# Binder substitutions against sugar fermentation stimulation protein B

The target was sugar fermentation stimulation protein B from Enterobacterales.

Target sequence: MKKRRDMHPADILAAFKKRKTSLAALSRQAGLNSGTLANALKRPWPKGEFIIAAALGVHPAAIWPSRYYDSRGRLLAREQRLRRSRVTGDKEESMIIPPESNA

Starting binder: MLEKALEIVLKGQNYSKADKFILYLLARDLRKFMKKQRKKGYSDREIKRMFIRRMKLRFSSDEVEIAERIAEKVIRLAELLEAAQ

Modelled complex:
């Protein structure tokens, strides 16, 4: 996989502004405090990254390649991405993957 | 309504509010994708297959089965939301 640069935070914010919305509004829609999703711009946080990316219609790896690919361009395993997250309390919470094996 | 559709898709499993919102956003995007592909002449069956394959490619090999299950939930949610309109 070829290396790509992360999208600049200003460009991310502009993408939401063009959609006449904001990260604060998106945070509230997700049931989070208004300022919480901005943390995903500052540091790795898989859940927050997925919320932002889904709102923009892309996968988080398109926005933050450095958080999703290893040095060889291979997609990091889920456990490795969670280990890199500074949001420890959310580490055990499934993003969109169920915590139980009930299908 | 979205809440009823989520209850059907999730079968009463405990998902966080954030995870439910993510599923909704993915389903909304799938509906846009379906409209675009239908205009190109693709059948719904072909479009669903495209979506599932694209979802699986976005996950590491250790997450492929999970990615497929998530894709199926998103497809079902998109169908229910479309029927409600």
């Amino acid at each position: 996989m070829k290396k790509r640069r992360d999208m600049h935070p200003a460009d991310i914010l502009a993408a939401f502004k063009k959609r006449k919305t904001s990260l604060a509004a998106l945070s509230r829609q997700a049931g989070l405090n208004s300022g919480t999703l901005a943390n995903a711009l500052k540091r790795p946080w898989p859940k927050g990254e997925f919320i932002i990316a889904a709102a923009l219609g892309v996968h988080p790896a398109a926005i933050w390649p450095s958080r999703y690919y290893d040095s060889r361009g291979r997609l990091l395993a889920r456990e490795q991405r969670l280990r890199r997250s500074r949001v420890t309390g959310d580490k055990e919470e499934s993003m969109i993957i169920p915590p139980e094996s009930n299908a | 309504m979205l809440e009823k559709a989520l209850e059907i898709v999730l079968k009463g499993q405990n998902y966080s509010k954030a995870d439910k919102f993510i599923l909704y956003l993915l389903a909304r995007d799938l509906r846009k994708f379906m409209k675009k592909q239908r205009k190109k002449g693709y059948s719904d069956r072909e479009i669903k297959r495209m979506f599932i394959r694209r979802m699986k490619l976005r996950f590491s090999s250790d997450e492929v089965e999970i990615a497929e299950r998530i894709a199926e939930k998103v497809i079902r949610l998109a169908e229910l939301l479309e029927a409600a309109q």

All structures and binding effects described here were predicted by a model, and none was measured experimentally.

## Y to D at position 15, D to R at position 29

The starting binder served as the first template. Its loop residue Y15 lay against target P98, while D29, in helix 2, grazed target A54 and G57.

The variant was predicted to impair binding and was dropped. It could not be placed reliably on the target. Losing the aromatic ring or introducing a long cation may have been responsible.

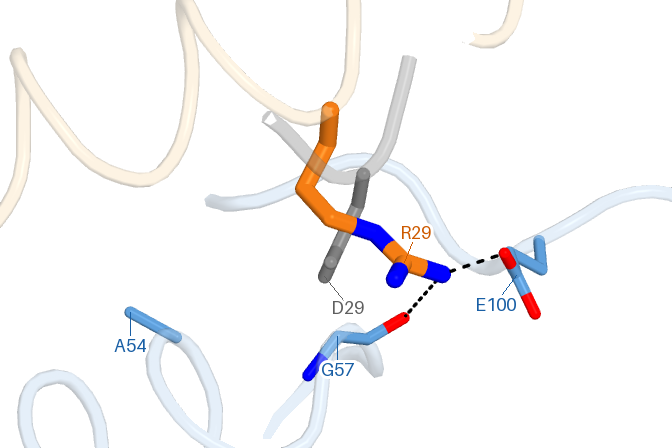
D to R at position 29 near target A54, G57 and E100, with the old side chain gray, the new one orange and target residues blue. In every panel, a dashed line is a polar contact in that particular model; some don't hold up in repeat predictions, and the text doesn't count them.

## F to I at position 21, L to F at position 26

In binder helix 2, F21 nestled among target L26, Q29, A30 and I51, and the binder's own L26 brushed target A54 and I96.

A predicted loss left the template unchanged. No dependable binding arrangement emerged. Isoleucine may have underfilled the space that F21 occupied, or the new ring at 26 may have crowded the helix face.

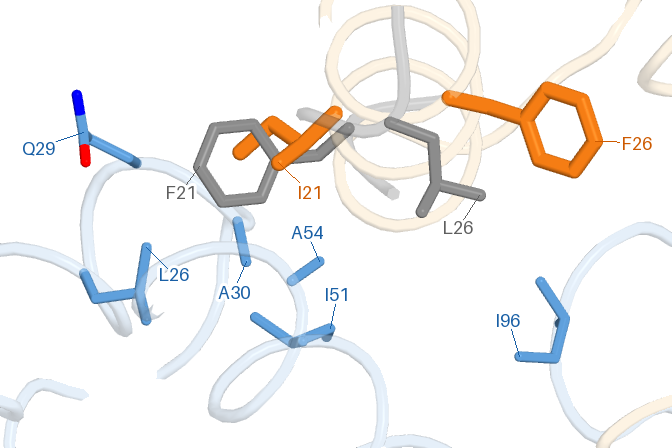
F to I at position 21 and L to F at position 26, with target L26, Q29, A30, I51, A54 and I96.

## R to Q at position 58, S to P at position 60

Binder R58, in helix 3, rested on target H59 and hydrogen-bonded to it through its backbone. S60, in the following loop, only skimmed target L75 through R78.

This pair was predicted to improve binding and became the template. The binder shifted, Q58 stayed against H59 without the hydrogen bond, and P60 packed against target H59, Y68 and L75. Binder D62 gained a salt bridge to target R81, while binder D19 lost its bond to the target I96 backbone. Proline plausibly stiffened the loop and supplied nonpolar surface.

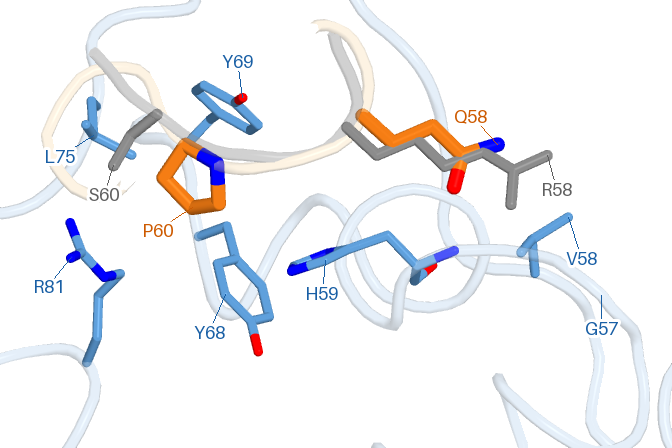
S to P at position 60 and R to Q at position 58 near target H59, Y68 and L75, with the old binder laid onto the new pose.

## D to R at position 19, D to E at position 62

Binder D19, in helix 2, formed a salt bridge with target K47 and touched M95 and I96. The loop residue D62 paired with target R81 and lay against L75.

The predicted loss was large, and the variant was set aside. Its position on the target was uncertain. Placing a positive charge beside K47 seemed a likelier cause than lengthening the acid at 62.

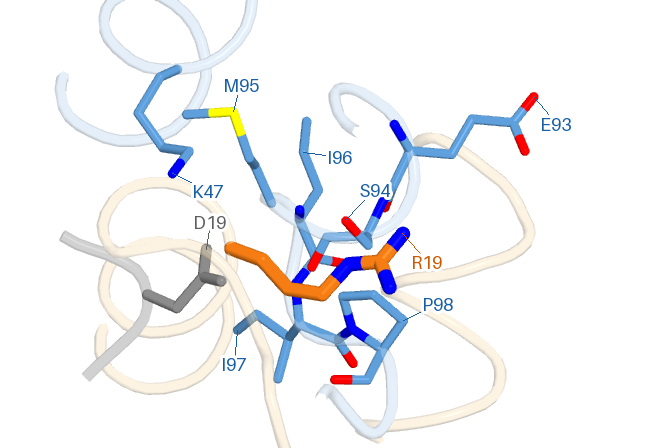
D to R at position 19 near target K47, M95 and I96, with the variant laid onto the earlier pose.

## N to K at position 14, F to Y at position 59

Both positions lay in binder loops. N14 had no consistent partner, whereas F59 packed against target F50 and H59.

The variant was superior by the score, so both substitutions were carried forward. K14 also found no lasting partner, Y59 retained only H59, and binder S16 lost a hydrogen bond to target K47. These contacts did not explain the gain.

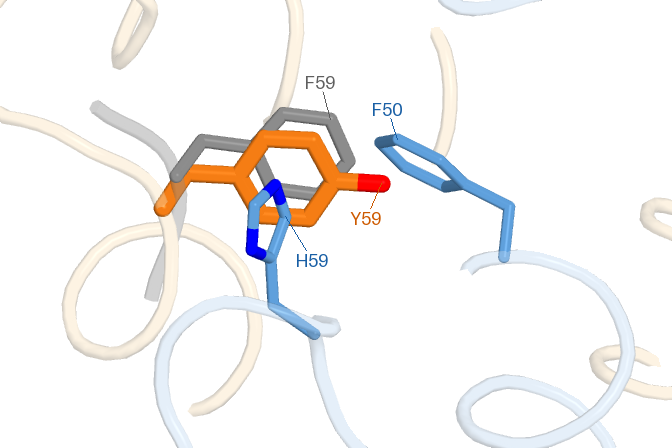
F to Y at position 59 beside target F50 and H59.

## Q to K at position 13, S to P at position 61

Binder Q13 made glancing contact with target P99 through N102, and S61 with target L75. Both sat in loops.

A predicted gain made this the new template. In a shifted pose, K13 formed a salt bridge with target E93, binder Y15 settled against target E93 and S94, and binder D19 paired with target K47. P61 still only brushed L75. The charge pairing may have helped, as may a stiffer loop with consecutive prolines.

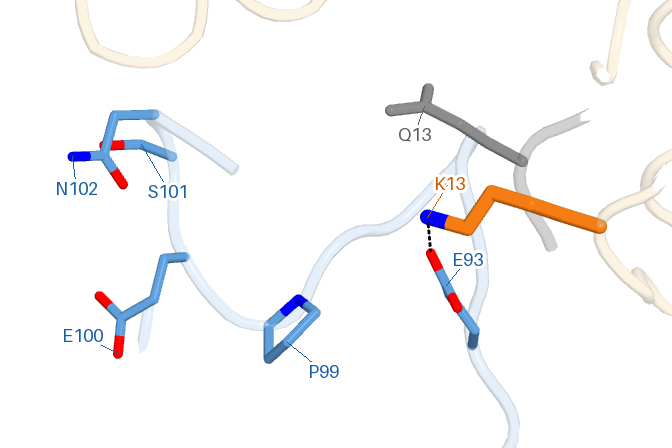
Q to K at position 13, with target E93 and P99 through N102.

## Y to W at position 59, E to F at position 63

In the loop after helix 3, binder Y59 lay against target F50 and H59, and E63 formed salt bridges with target R78 and R81.

These substitutions were predicted to be strongly deleterious and were not kept. The binder moved, with W59 meeting target V58 and H59 and F63 meeting H59 and L75. Binder D19 lost its links to target K47 and S94. The added aromatic packing apparently could not replace the lost charge pairs.

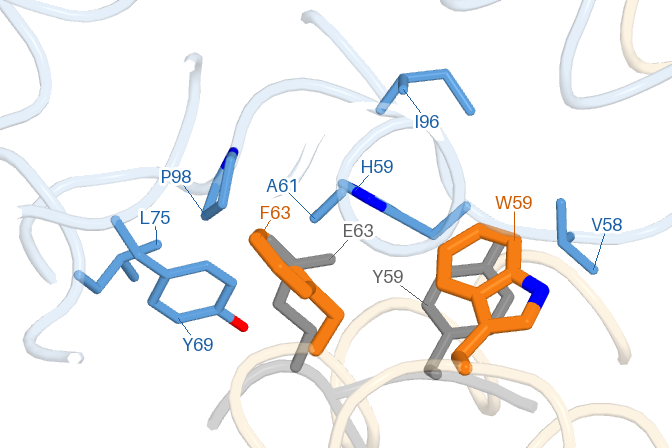
E to F at position 63 and Y to W at position 59 near target V58, H59 and L75, with the old binder laid onto the new pose.

## A to E at position 18, D to N at position 29

Within binder helix 2, A18 touched target K47, and D29 sat at the fringe of target A54 and G57.

The pair was predicted to be beneficial and joined the template. E18 packed against target I51, and N29 hydrogen-bonded to the target A54 backbone. Binder S16 regained its bond to target K47 and binder K17 bonded to the target G31 backbone, although binder K13 lost its salt bridge. An amide can donate a hydrogen bond to a backbone carbonyl where aspartate cannot, which may have contributed.

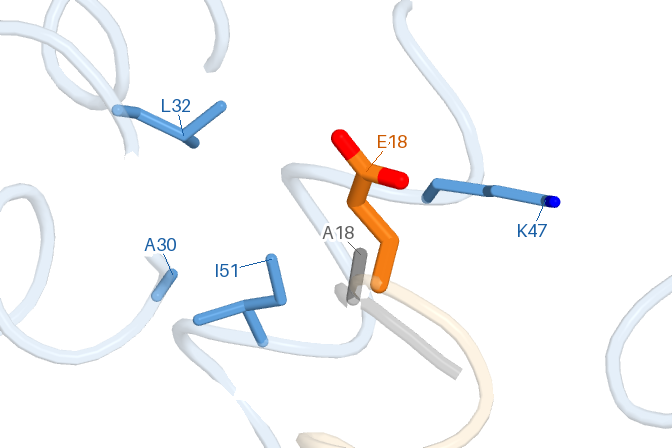
A to E at position 18 among target A30, L32, K47 and I51.

## P to W at position 60, E to D at position 63

Binder P60 fitted against target Y68, L75 and R81. Further along the loop, E63 paired with target R78 and R81.

Far inferior by the score, this variant was discarded. The pose changed: W60 lay against target R74 and L75, and D63 bonded to the R78 backbone without either salt bridge. Binder D19 also lost hydrogen bonds to target S94 and M95. The bulky ring may have displaced the loop, and the shorter acid may have lacked reach.

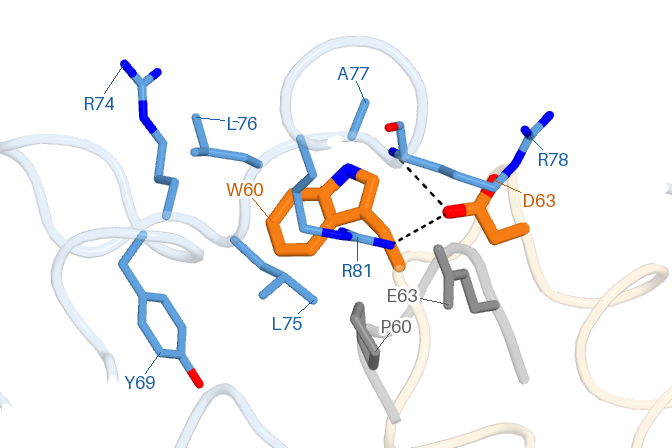
P to W at position 60 and E to D at position 63 near target R74, L75, R78 and R81.

## S to Y at position 16, P to W at position 60

Binder S16, just before helix 2, hydrogen-bonded to target K47, while P60 contacted target Y68, L75 and R81.

Binding was predicted to be greatly impaired, and the template stood. Y16 merely grazed K47, and W60 packed against target L75, R78 and R81 but not Y68. As the binder shifted, its Y15 and D19 lost contacts around target S94. Either large ring could have disturbed a site suited to a compact residue.

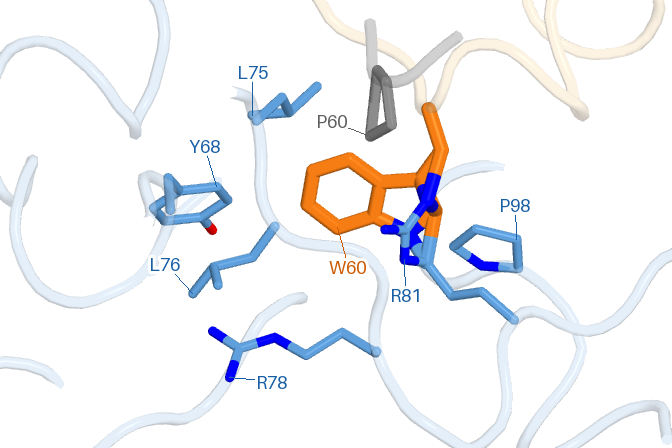
P to W at position 60 near target Y68, L75, R78 and R81, with the old binder laid onto the new pose.

## S to N at position 16, R to T at position 69

Binder S16 bonded to target K47, and R69, in helix 4, reached the backbone of the target's last residue, A103.

The result was a large predicted loss, so neither substitution was retained. N16 preserved the K47 bond, but T69 had no stable partner, and binder L25 lost its packing against target I51. Threonine was probably too short to reach A103, although an effect of N16 could not be excluded.

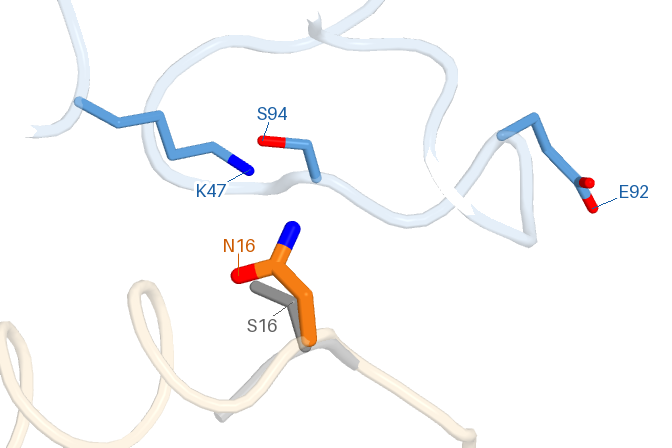
S to N at position 16, with target K47, E92 and S94.

## S to A at position 16, L to I at position 26

The binder's S16 supplied a hydrogen bond to target K47, and its L26, in helix 2, rested on target A54.

This variant was rejected as far inferior by the score. It adopted a different pose in which neither new residue held a contact. Removing the hydroxyl may have loosened the loop, or isoleucine's branching near the backbone may have spoiled the helix packing.

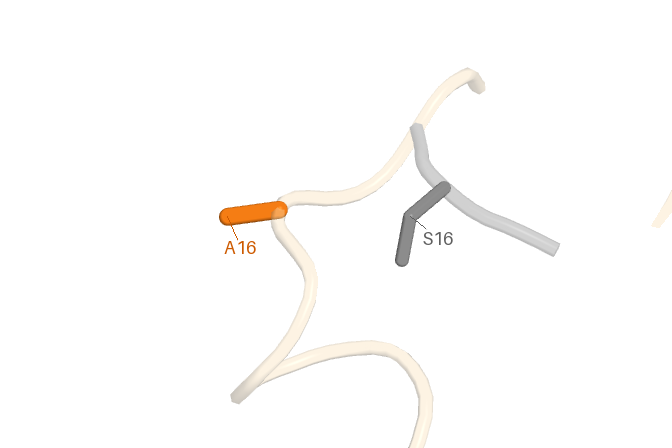
S to A at position 16, with the old binder laid onto the new pose and no target residue close enough to draw.

## K to Y at position 14, N to D at position 29

Binder K14 made only light contact with target E93 from its loop, and N29 bonded from helix 2 to the target A54 backbone.

The substitutions were predicted to impair binding severely and were dropped. Y14 packed against target E92, D29 lost the backbone bond, and binder L25 parted from target I51. This supported a role for the amide at 29, although removing a positive charge near the target's glutamates might also have mattered.

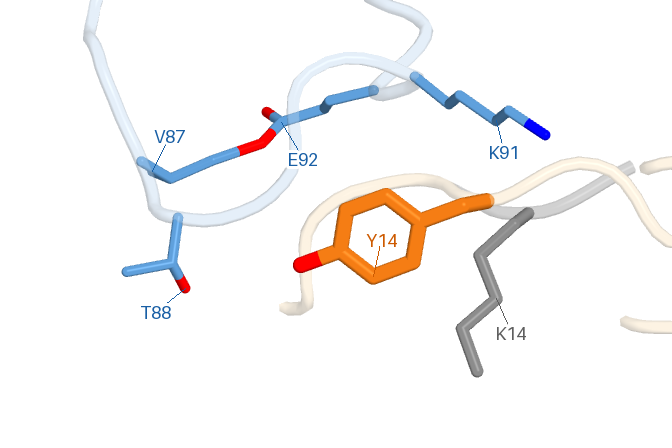
K to Y at position 14 near target V87, T88, K91 and E92.

## Q to K at position 58, P to S at position 60

Binder Q58, in helix 3, leaned on target H59, and the loop residue P60 met target Y68, L75 and R81.

A large predicted loss kept the template in place. K58 added a backbone hydrogen bond to H59, but S60 retained only L75. The pose shifted and binder Y59 lost contact with target H59. Proline's shape probably mattered more than the added bond.

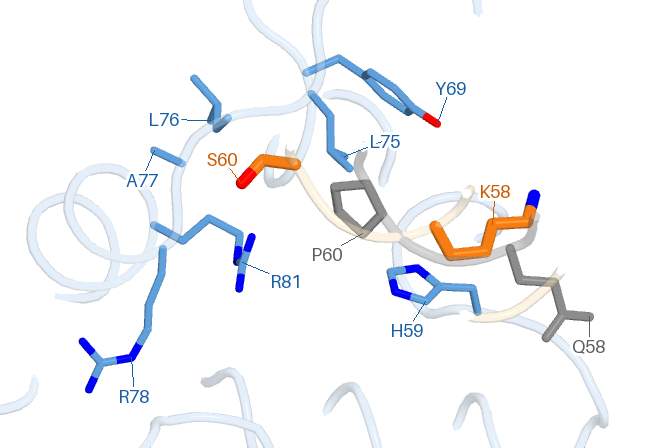
P to S at position 60 and Q to K at position 58 near target H59, L75 and R81.

## D to K at position 19, L to T at position 23

In binder helix 2, D19 paired with target K47, hydrogen-bonded to S94 and the M95 backbone, and packed along S94 through I96. Binder L23 lay against target M95.

The variant was predicted to be highly deleterious and was not adopted. No reliable pose was found, as with arginine at 19. Charge reversal beside K47 was the likely shared cause, though threonine also offered M95 less nonpolar surface.

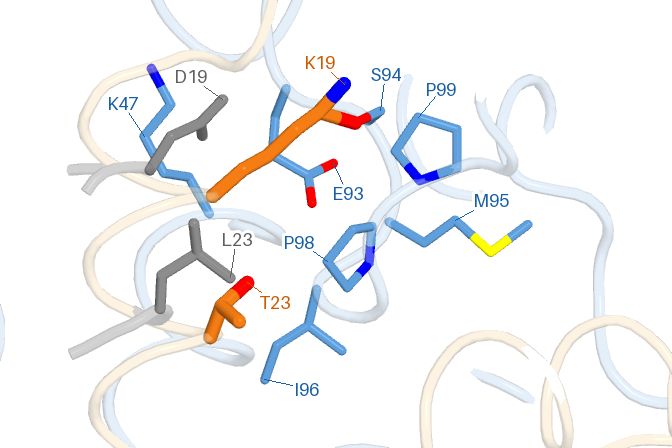
D to K at position 19 and L to T at position 23, with target K47, S94, M95 and I96.

## Y to W at position 15, P to T at position 61

Binder Y15 stretched along target E93, S94 and M95, while P61, in the loop before helix 4, packed against target L75.

By the score the pair was much inferior, and it was discarded. W15 kept only M95, T61 scarcely reached L75, and binder K73 lost contact with target M95. The larger ring may have fitted poorly, and threonine may have relaxed the loop.

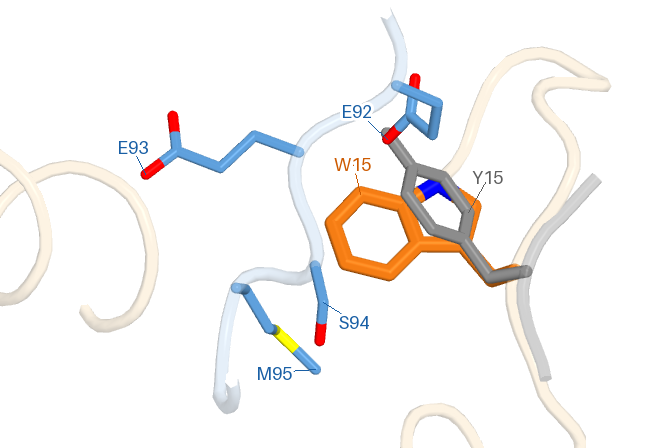
Y to W at position 15 beside target E92 through M95.

## P to V at position 60, I to Y at position 70

Binder P60 sat against target Y68, L75 and R81, and I70, in helix 4, against target I96.

The predicted loss was again large, and the template was retained. With the binder displaced, V60 touched target A77 instead, while Y70 stayed on I96. Binder D19 and L23 lost interactions with target M95. A small nonpolar residue seemed insufficient to replace proline, though the bulk of Y70 could also have caused the shift.

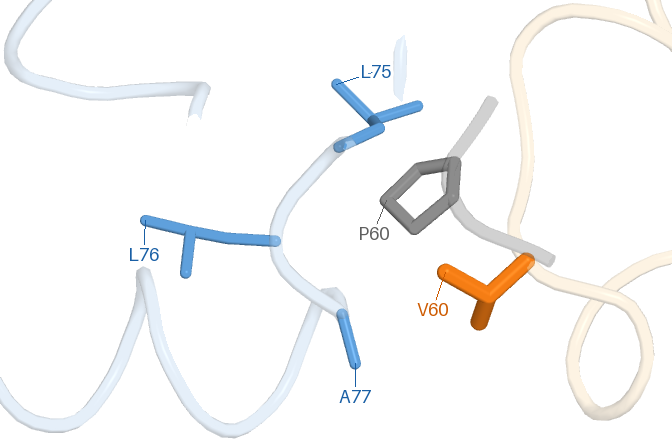
P to V at position 60 near target L75, L76 and A77, with the old binder laid onto the new pose.

## E to D at position 18, L to P at position 26

Along binder helix 2, E18 packed against target I51 and L26 against target A54.

The variant was predicted to impair binding greatly and was set aside. It had no well-defined placement on the target. Proline probably disrupted the helix, and the shorter acid may have lost reach toward I51.

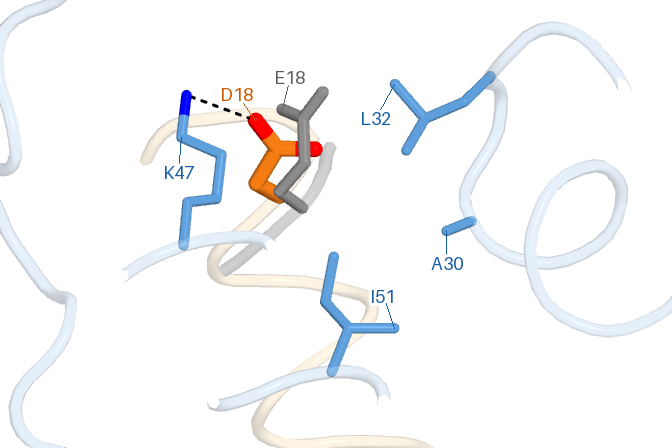
E to D at position 18, with target A30, L32, K47 and I51.

## The final design and what the predictions favored

The best design was the template completed by A to E at position 18 and D to N at position 29. It also carried K13, K14, Q58, Y59, P60 and P61. It was far superior to the start by the score, and its interface was predicted with confidence.

Final binder: MLEKALEIVLKGKKYSKEDKFILYLLARNLRKFMKKQRKKGYSDREIKRMFIRRMKLQYPPDEVEIAERIAEKVIRLAELLEAAQ

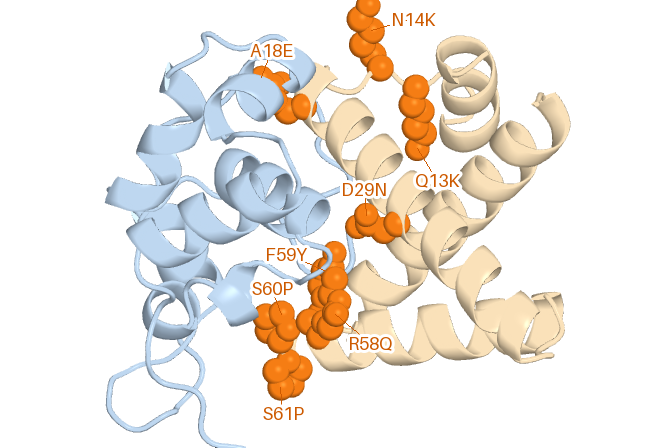
The final complex, with the target pale blue, the binder pale orange and side chains that differ from the start as orange spheres.

Because substitutions came in pairs, preferences at single positions remained inferences. The predictions favored a nonpolar face on binder helix 2, with F21, I22, L25 and L26 covering the target surface around A30, F50, I51, A54 and A55. Around it they favored small, polar S16 and acidic D19 facing target K47, the longer acid E18 against I51, and an amide at 29 for the A54 backbone. Binder Y15, D19, L23, I70 and K73 held target E93 through I96, and the long R69 reached A103.

In the loop after helix 3, the predictions favored Y59 against target F50 and H59, prolines at 60 and 61 against L75, and the acids D62 and E63 facing R78 and R81. They disfavored variants that put a positive charge at 19, enlarged the rings at 15 or 59, gave up either proline or the glutamate at 63, or replaced S16, F21 or L26.